Target, a cupin domain-containing protein from Gilvimarinus: MSFHVIMSKVQNCSILTRSGEPETVEIGVVGWTLQTMNDSGVSLLVLRAEPEADYFAMHTSDEAWLAYVIKGCATLIAGSEPDDITDGIDCYAGDFITFDASTPHAWQTDGHSFEVVLAKLAA

Starting binder, a nanobody (VHH): QVQLVETGGGLVQTGGSLRLSCKASGRLSAPGRVGWFRQAPGKERDFVAKINWVGSITTYADSVKGRFTISRDNASNMVYLLMNNLKPEDTAVYYCAATDNGNGPGLYPEDYDYWGQGTQVTVSS

Structure prediction before any mutation:
């Protein structure tokens, strides 16, 4: 005869922890908000735009990112330099986007809401 | 500077179709966009449709969704508004508008810097 104890690992769920609260960062662009979460060696950003959001002008990141569009749409605008815009890619909910480090880019929602999560890629 | 010239207006029966054209001259920047507005007698200019100058995201007023299609040919610097299933309430002067910045939602006349002279569309019963 064998007895089963209800999973003491489950009752002691030290591996089931809630991450800390994300930080909200003001980015100085009307209608945009940024939340960051760094936990357990993973860095995530969630970038959100209201329908009334302004153009999020050309900027770069020192890191590479994988992005997933959660909601809405925007045009991702690319250039060879911050002031040299060469192309645009329409992004819709469900799309994956990768950013190489130091890639100049901008976001234009143009009256649409937009929400994207970005994960930092390892060097 | 950007100059805009609309063509293609006219008289059409209810249920008919027209295609408006807007020729843009000059250069728009990447955040630029082109829109169509219309103004019926005694009314304000109302948003109809817009398209980004880079990329292809479009937006339509609810009153024209499914009937009107905005499109763009960058090689010829043309923007088109195909209007199908026209109704008497579509009667208005139609204006092409453009801006070379991406500020604001692009749904209001004050979001646009350059305007054509307008073309009349009249939809008869």
């Amino acid at each position: 005869m064998s007895f089963h104890v209800i999973m003491s690992k489950v009752q002691n769920c030290s591996i089931l922890t809630r991450s800390g609260e994300p930080e909200t960062v003001e980015i100085g662009v009307v209608g945009w908000t940024l939340q960051t979460m760094n936990d357990s060696g993973v860095s995530l950003l969630v970038l959100r735009a209201e329908p009334e959001a302004d153009y999020f002008a050309m900027h770069t990141s020192d890191e590479a990112w994988l992005a997933y569009v959660i909601k809405g749409c925007a045009t991702l605008i690319a250039g060879s330099e911050p002031d040299d815009i060469t192309d645009g890619i329409d992004c819709y909910a469900g799309d994956f986007i990768t950013f190489d480090a130091s890639t100049p880019h901008a976001w234009q929602t143009d009256g649409h809401s937009f929400e994207v999560v970005l994960a930092k890629l390892a060097a | 500077q950007v100059q805009l010239v609309e063509t293609g207006g006219g008289l059409v029966q209810t249920g008919g179709s027209l295609r408006l054209s807007c020729k843009a001259s000059g250069r728009l920047s990447a955040p630029g966009r082109v829109g169509w507005f219309r103004q019926a007698p005694g009314k304000e200019r109302d948003f109809v449709a817009k398209i980004n100058w880079v990329g292809s995201i479009t937006t339509y007023a609810d009153s024209v969704k499914g009937r009107f299609t905005i499109s763009r040919d960058n090689a010829s610097n043309m923007v088109y508004l195909l209007m199908n299933n026209l109704k008497p309430e579509d009667t208005a002067v139609y204006y092409c508008a453009a801006t070379d910045n991406g500020n604001g939602p692009g749904l209001y006349p004050e979001d646009y810097d350059y305007w054509g002279q307008g073309t009349q569309v009249t939809v008869s019963s």

The target site spans strand residues, including Cys73, Ala74, Thr75, Ile77, Asp90 and Gln108, and loop residues, including Asp54, Tyr55, Asp110 and His112. Numbering is sequential along each chain and follows no antibody scheme. All structures and outcomes here come from computation, not measurement. Each candidate is compared with its parent, the best design so far.

## Candidate 1

Q: In CDR2, binder Ser56 hydrogen-bonds through its backbone to target Asp90. What does S56I do?

A: The candidate ranks worse and has no reliable pose. Isoleucine could make the same backbone bond, but its branched bulk may disturb the loop that positions it.

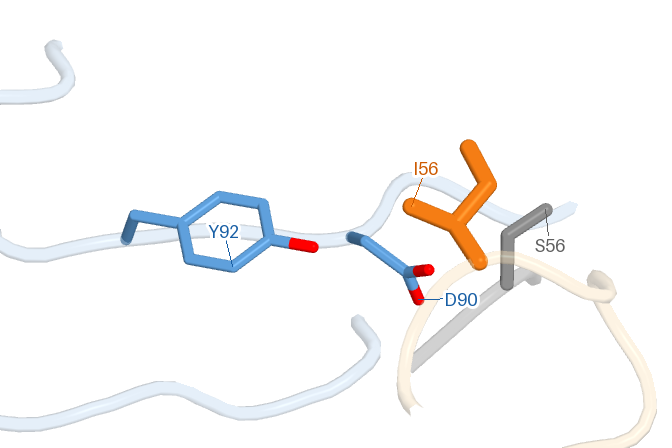
S56I beside target Asp90 and Tyr92, with the old side chain gray, the new one orange and target residues blue. Throughout, dashed lines are the polar contacts of just the one model drawn; the description keeps to bonds found in a majority of the models.

## Candidate 2

Q: Binder Tyr108, in CDR3, makes no consistent target contact. How does Y108E fare?

A: Predicted affinity rises, and this becomes the parent. The glutamate also lacks a consistent contact, but binder Asn103 gains a hydrogen bond to the backbone of target Tyr55. The benefit may be indirect, through the shape of CDR3.

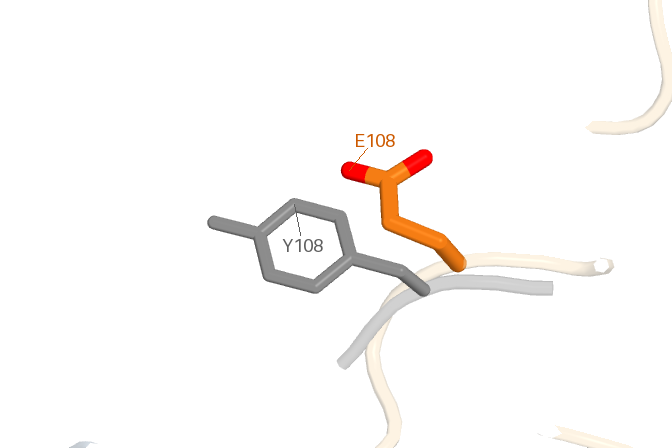
Y108E, with no target residue near enough to draw.

## Candidate 3

Q: Binder Thr58, in CDR2, only grazes target His112. What follows from T58A?

A: The ranking is essentially unchanged, so the parent stays. Alanine grazes the same histidine, suggesting that the threonine side chain contributes little.

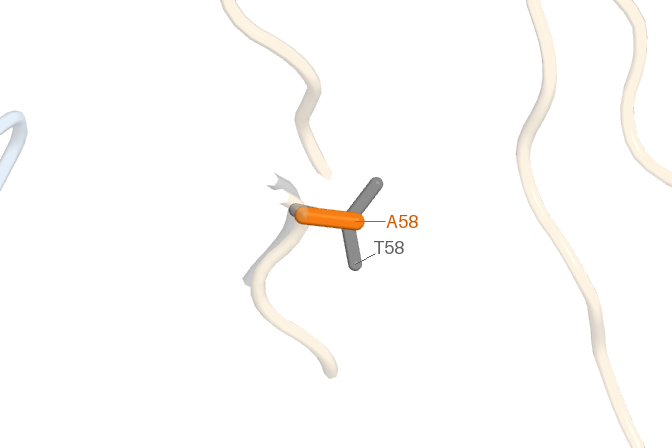
T58A, with no target residue within drawing range.

## Candidate 4

Q: In CDR1, binder Arg33 forms a salt bridge with target Asp110. What is the effect of R33H?

A: The predicted effect is negative, and no dependable pose emerges. Histidine is shorter and mostly uncharged at neutral pH, so it probably cannot sustain the salt bridge.

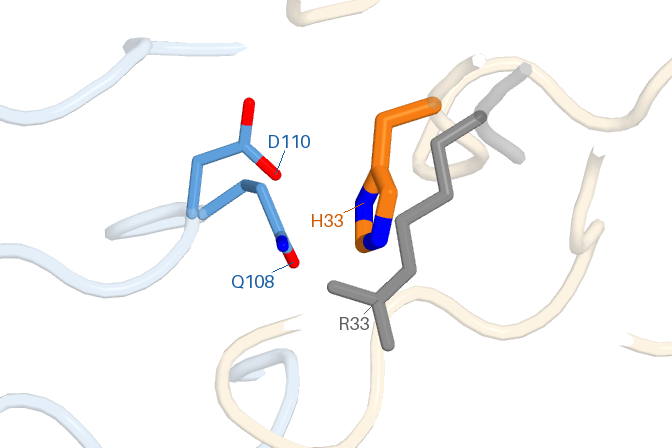
R33H with target Gln108 and Asp110.

## Candidate 5

Q: Binder Arg33 pairs with target Asp110, while Pro105 in CDR3 brushes target Pro51, Glu52, Asp110 and Gly111. How do R33S and P105G fare together?

A: They are predicted to diminish binding, and the binder's placement is uncertain. Serine removes the positive charge and glycine may loosen CDR3, but their contributions cannot be separated.

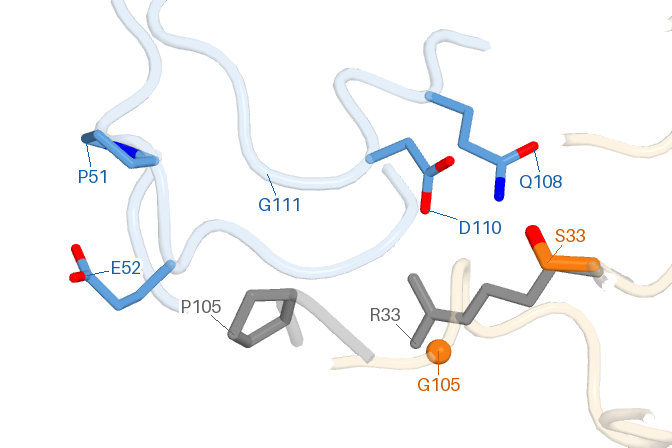
R33S and P105G overlaid on the parent's pose, with target Pro51, Glu52, Gln108, Asp110 and Gly111.

## Candidate 6

Q: Binder Asn52, in CDR2, hydrogen-bonds to target Thr75 and rests against Asp110. What happens with N52I?

A: Predicted affinity rises sharply, and N52I joins Y108E in the parent. Isoleucine packs against target Thr75, Gln108 and Asp110. Binder Val54 gains contact with target Thr86, binder Ile57 trades target Asp90 for Thr75, and binder Asn103 loses its bond to target Tyr55. Nonpolar packing, perhaps against the threonine's methyl group, seems to be worth more here than the original hydrogen bond.

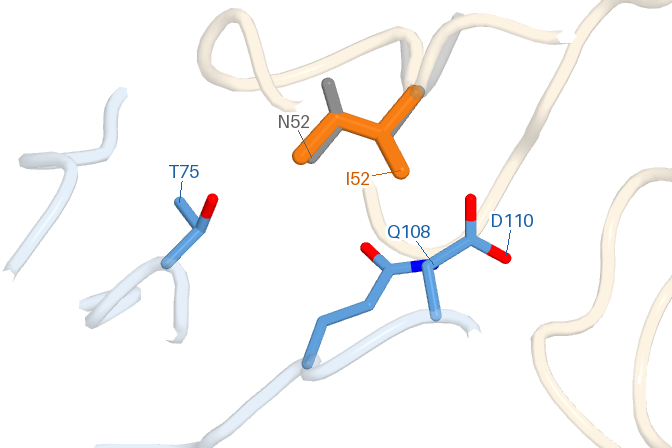
N52I with target Thr75, Gln108 and Asp110.

## Candidate 7

Q: Binder Arg33 bridges to target Asp110, and Gly55 in CDR2 lightly touches target Thr75 and Asp90. What do R33I and G55E do together?

A: The candidate ranks far worse, with no trustworthy pose. Isoleucine cannot form the salt bridge, and glutamate brings bulk and negative charge near target Asp90. Either or both could be responsible.

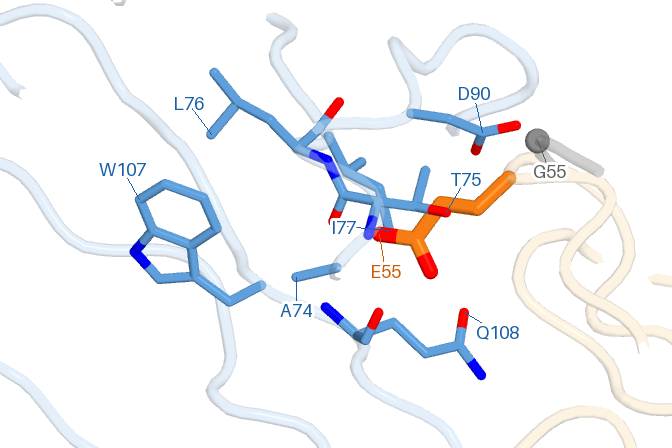
G55E overlaid on the parent's pose, with target residues including Thr75, Ile77, Asp90 and Gln108.

## Candidate 8

Q: Binder Arg27, in CDR1, packs against target Asp84 and forms a salt bridge with it. Binder Ile57, in CDR2, lies against target Cys73, Ala74, Thr75 and His112. How does R27H with I57Y compare?

A: Predicted affinity falls steeply. The new histidine only grazes target Asp83. The tyrosine keeps the strand contacts, adds target Asp90 and Tyr92, and hydrogen-bonds to the backbones of target Ala74 and Cys91. However, it leaves target His112, to which binder Thr58 and Thr59 also lose their hydrogen bonds. These losses and the missing salt bridge probably outweigh the gains, though neither mutation is tested alone.

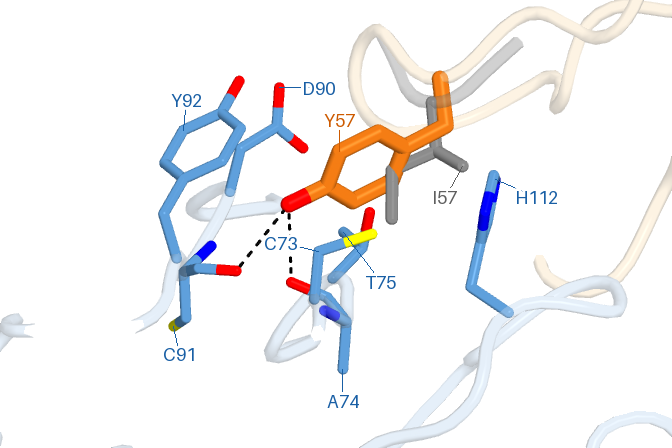
I57Y with target Cys73, Ala74, Thr75, Asp90, Cys91, Tyr92 and His112.

## Candidate 9

Q: Binder Gly55 skims target Thr75 and Asp90. What does G55L do by itself?

A: The predicted effect is strongly negative, and the complex cannot be modelled with confidence. There may be too little room for a side chain, or the loop may need backbone angles that glycine adopts most easily.

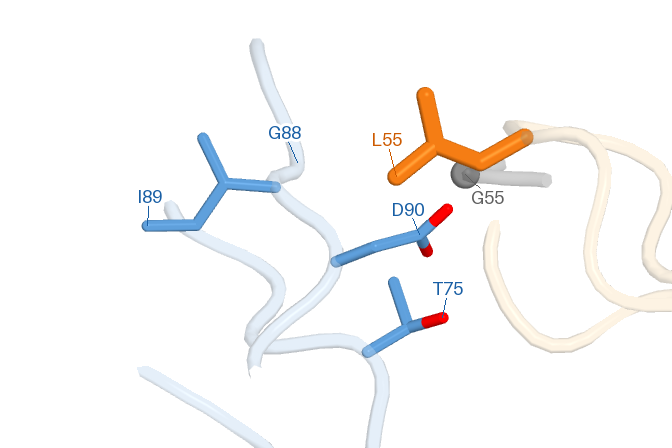
G55L with target Thr75, Gly88, Ile89 and Asp90.

## Candidate 10

Q: In CDR3, binder Asn103 rests against target Asp54. How does N103K rank?

A: It ranks worse. Despite the opposite charges, lysine hardly touches the aspartate. Binder Lys50 loses its packing against target Asp110, binder Val54 shifts from target Thr86 and Asp87 to Ile85, and binder Ile57 gains target Asp90. In this version of CDR3, lysine may be poorly positioned to replace the asparagine's contact.

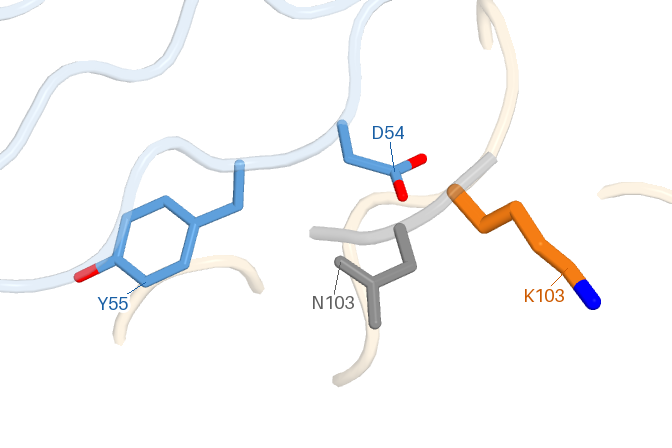
N103K with target Asp54 and Tyr55.

## Candidate 11

Q: Binder Gly106, in CDR3, has no persistent target contact. What comes of G106A?

A: Predicted affinity holds about level, and the parent is retained. Alanine likewise makes no lasting contact. Binder Arg33 gains packing against target Asp110, while binder Val54 loses target Thr86. The loop appears to tolerate the added methyl group.

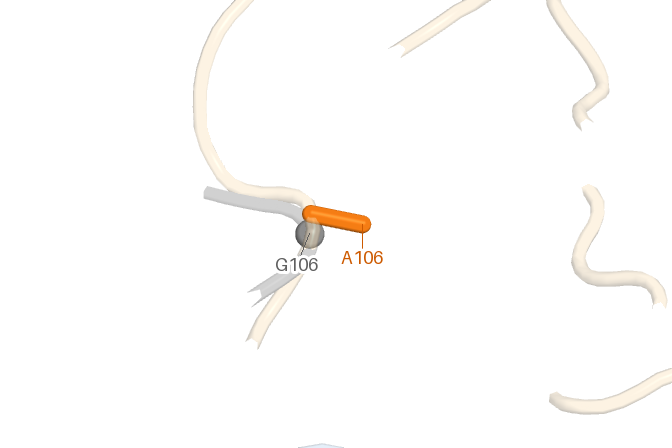
G106A, with no target residue close enough to show.

## Candidate 12

Q: Binder Thr59, in CDR2, hydrogen-bonds to target His112. What does T59D change?

A: It is predicted to diminish binding. Aspartate lies against the histidine without the hydrogen bond. Backbone bonds from binder Thr58 to target His112 and binder Pro31 to target Gln108 also disappear. These losses probably outweigh the contacts regained, between binder Ile57 and target Asp90 and between binder Asn103 and target Tyr55.

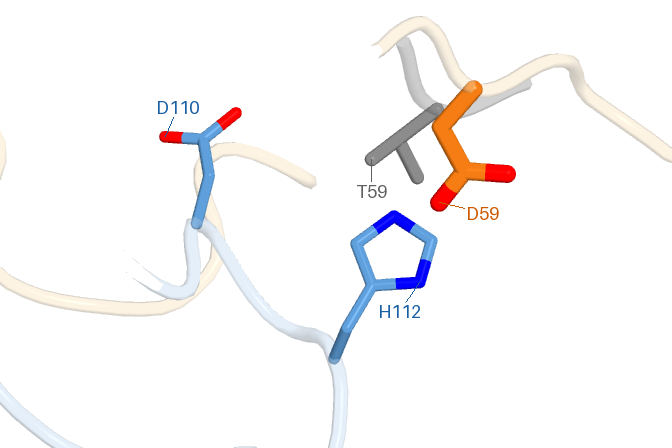
T59D with target Asp110 and His112.

## Candidate 13

Q: In CDR3, binder Gly102 shares a backbone-to-backbone hydrogen bond with target Tyr55. What is predicted for G102D?

A: The candidate ranks far worse and yields no reliable pose. A side chain may obstruct the close approach of the two backbones, and its charge may be repelled by target Asp54.

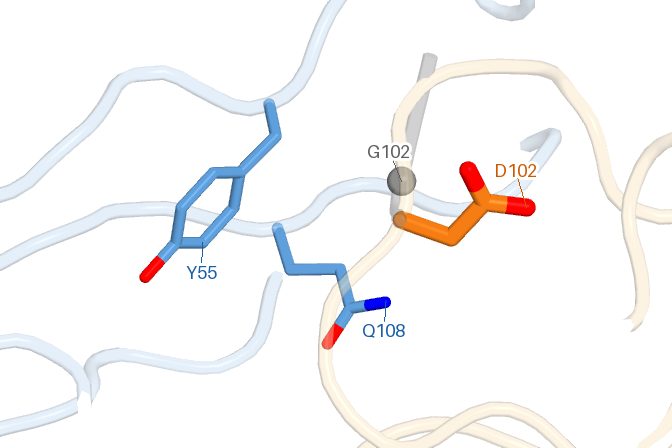
G102D with target Tyr55 and Gln108.

## Candidate 14

Q: In CDR2, binder Val54 packs against target Thr86 and Asp87, while binder Gly55 brushes target Thr75 and Asp90. How do V54Q and G55T fare?

A: Predicted affinity falls greatly, leaving the pose uncertain. This fits a need for glycine at binder position 55, although the switch from valine to polar glutamine may also contribute.

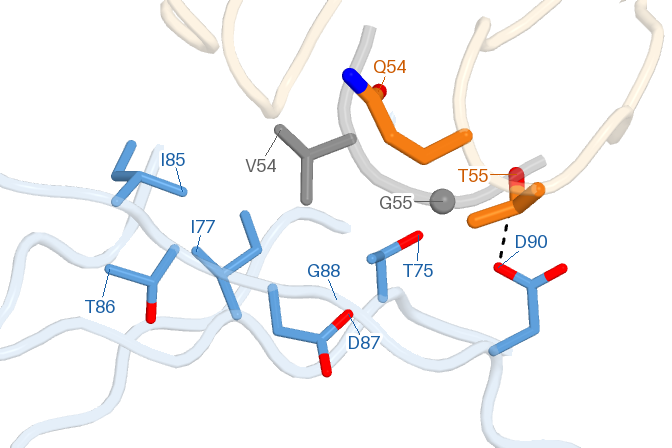
V54Q and G55T with target residues including Thr75, Ile77, Thr86, Asp87 and Asp90.

## Candidate 15

Q: Binder Asn103 contacts target Asp54, and binder Gly106 has no regular target partner. What happens when N103K and G106A are combined?

A: The pair is predicted to boost binding, and both mutations are kept. Lysine now packs against target Asp54. Binder Arg33 and Pro105 gain packing against target Asp110 and Glu52, respectively, while binder Ile52 loses target Gln108 and binder Val54 loses target Thr86. Neither mutation improves this same parent alone, so the benefit belongs to the combination. Alanine may restrict CDR3 to a shape that suits the lysine.

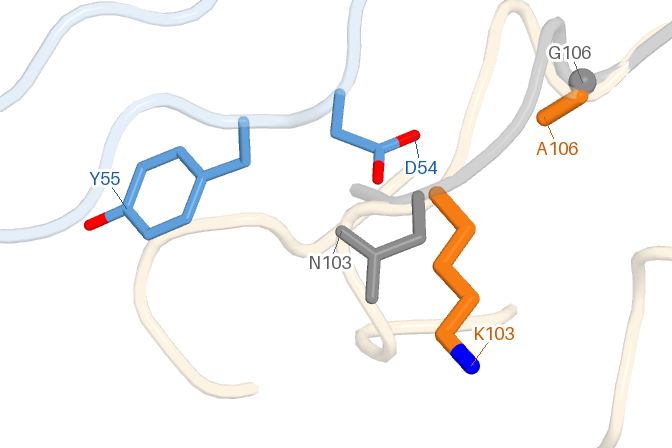
N103K and G106A with target Asp54 and Tyr55.

## The final design

Candidate 15 is the best overall, carrying N52I, N103K, G106A and Y108E. It ranks far better than the starting nanobody, and its interface is predicted with confidence.

Final sequence: QVQLVETGGGLVQTGGSLRLSCKASGRLSAPGRVGWFRQAPGKERDFVAKIIWVGSITTYADSVKGRFTISRDNASNMVYLLMNNLKPEDTAVYYCAATDNGKGPALEPEDYDYWGQGTQVTVSS

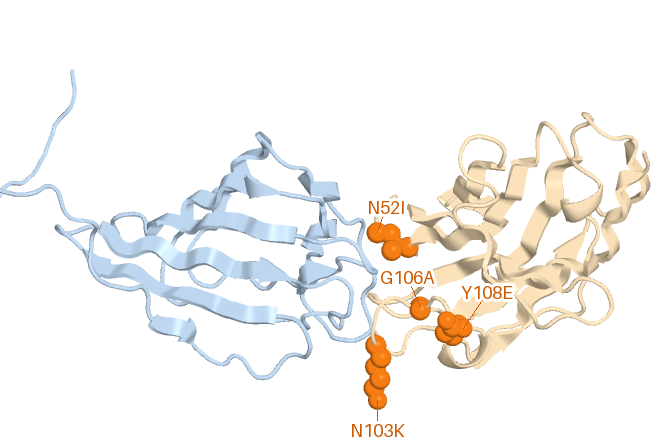
The whole final complex, with the target pale blue, the binder pale orange and side chains that differ from the start as orange spheres.

## What this target wants

The predictions favor positive charge at target Asp110, where binder Arg33 and Lys50 form salt bridges. Along the target strands they favor branched nonpolar side chains: binder Ile52 gives the one large gain, and binder Val54 and Ile57 extend the packing. Binder Thr59 and the backbone of binder Thr58 hydrogen-bond to target His112. Further backbone bonds link binder Pro31, Ser56, Gly102 and Gly104 to target Gln108, Asp90, Tyr55 and Asp54, respectively. In the binder's CDR3, Glu108 is favored without a direct contact, and Lys103 only in company with Ala106.

The predictions argue against replacing binder Arg33, Gly55 or Gly102, and against isoleucine at binder position 56, aspartate at 59, or R27H together with I57Y. They favor adding packing while keeping the salt bridges to target Asp110, the hydrogen bonds to target His112 and the glycines that sit against the target.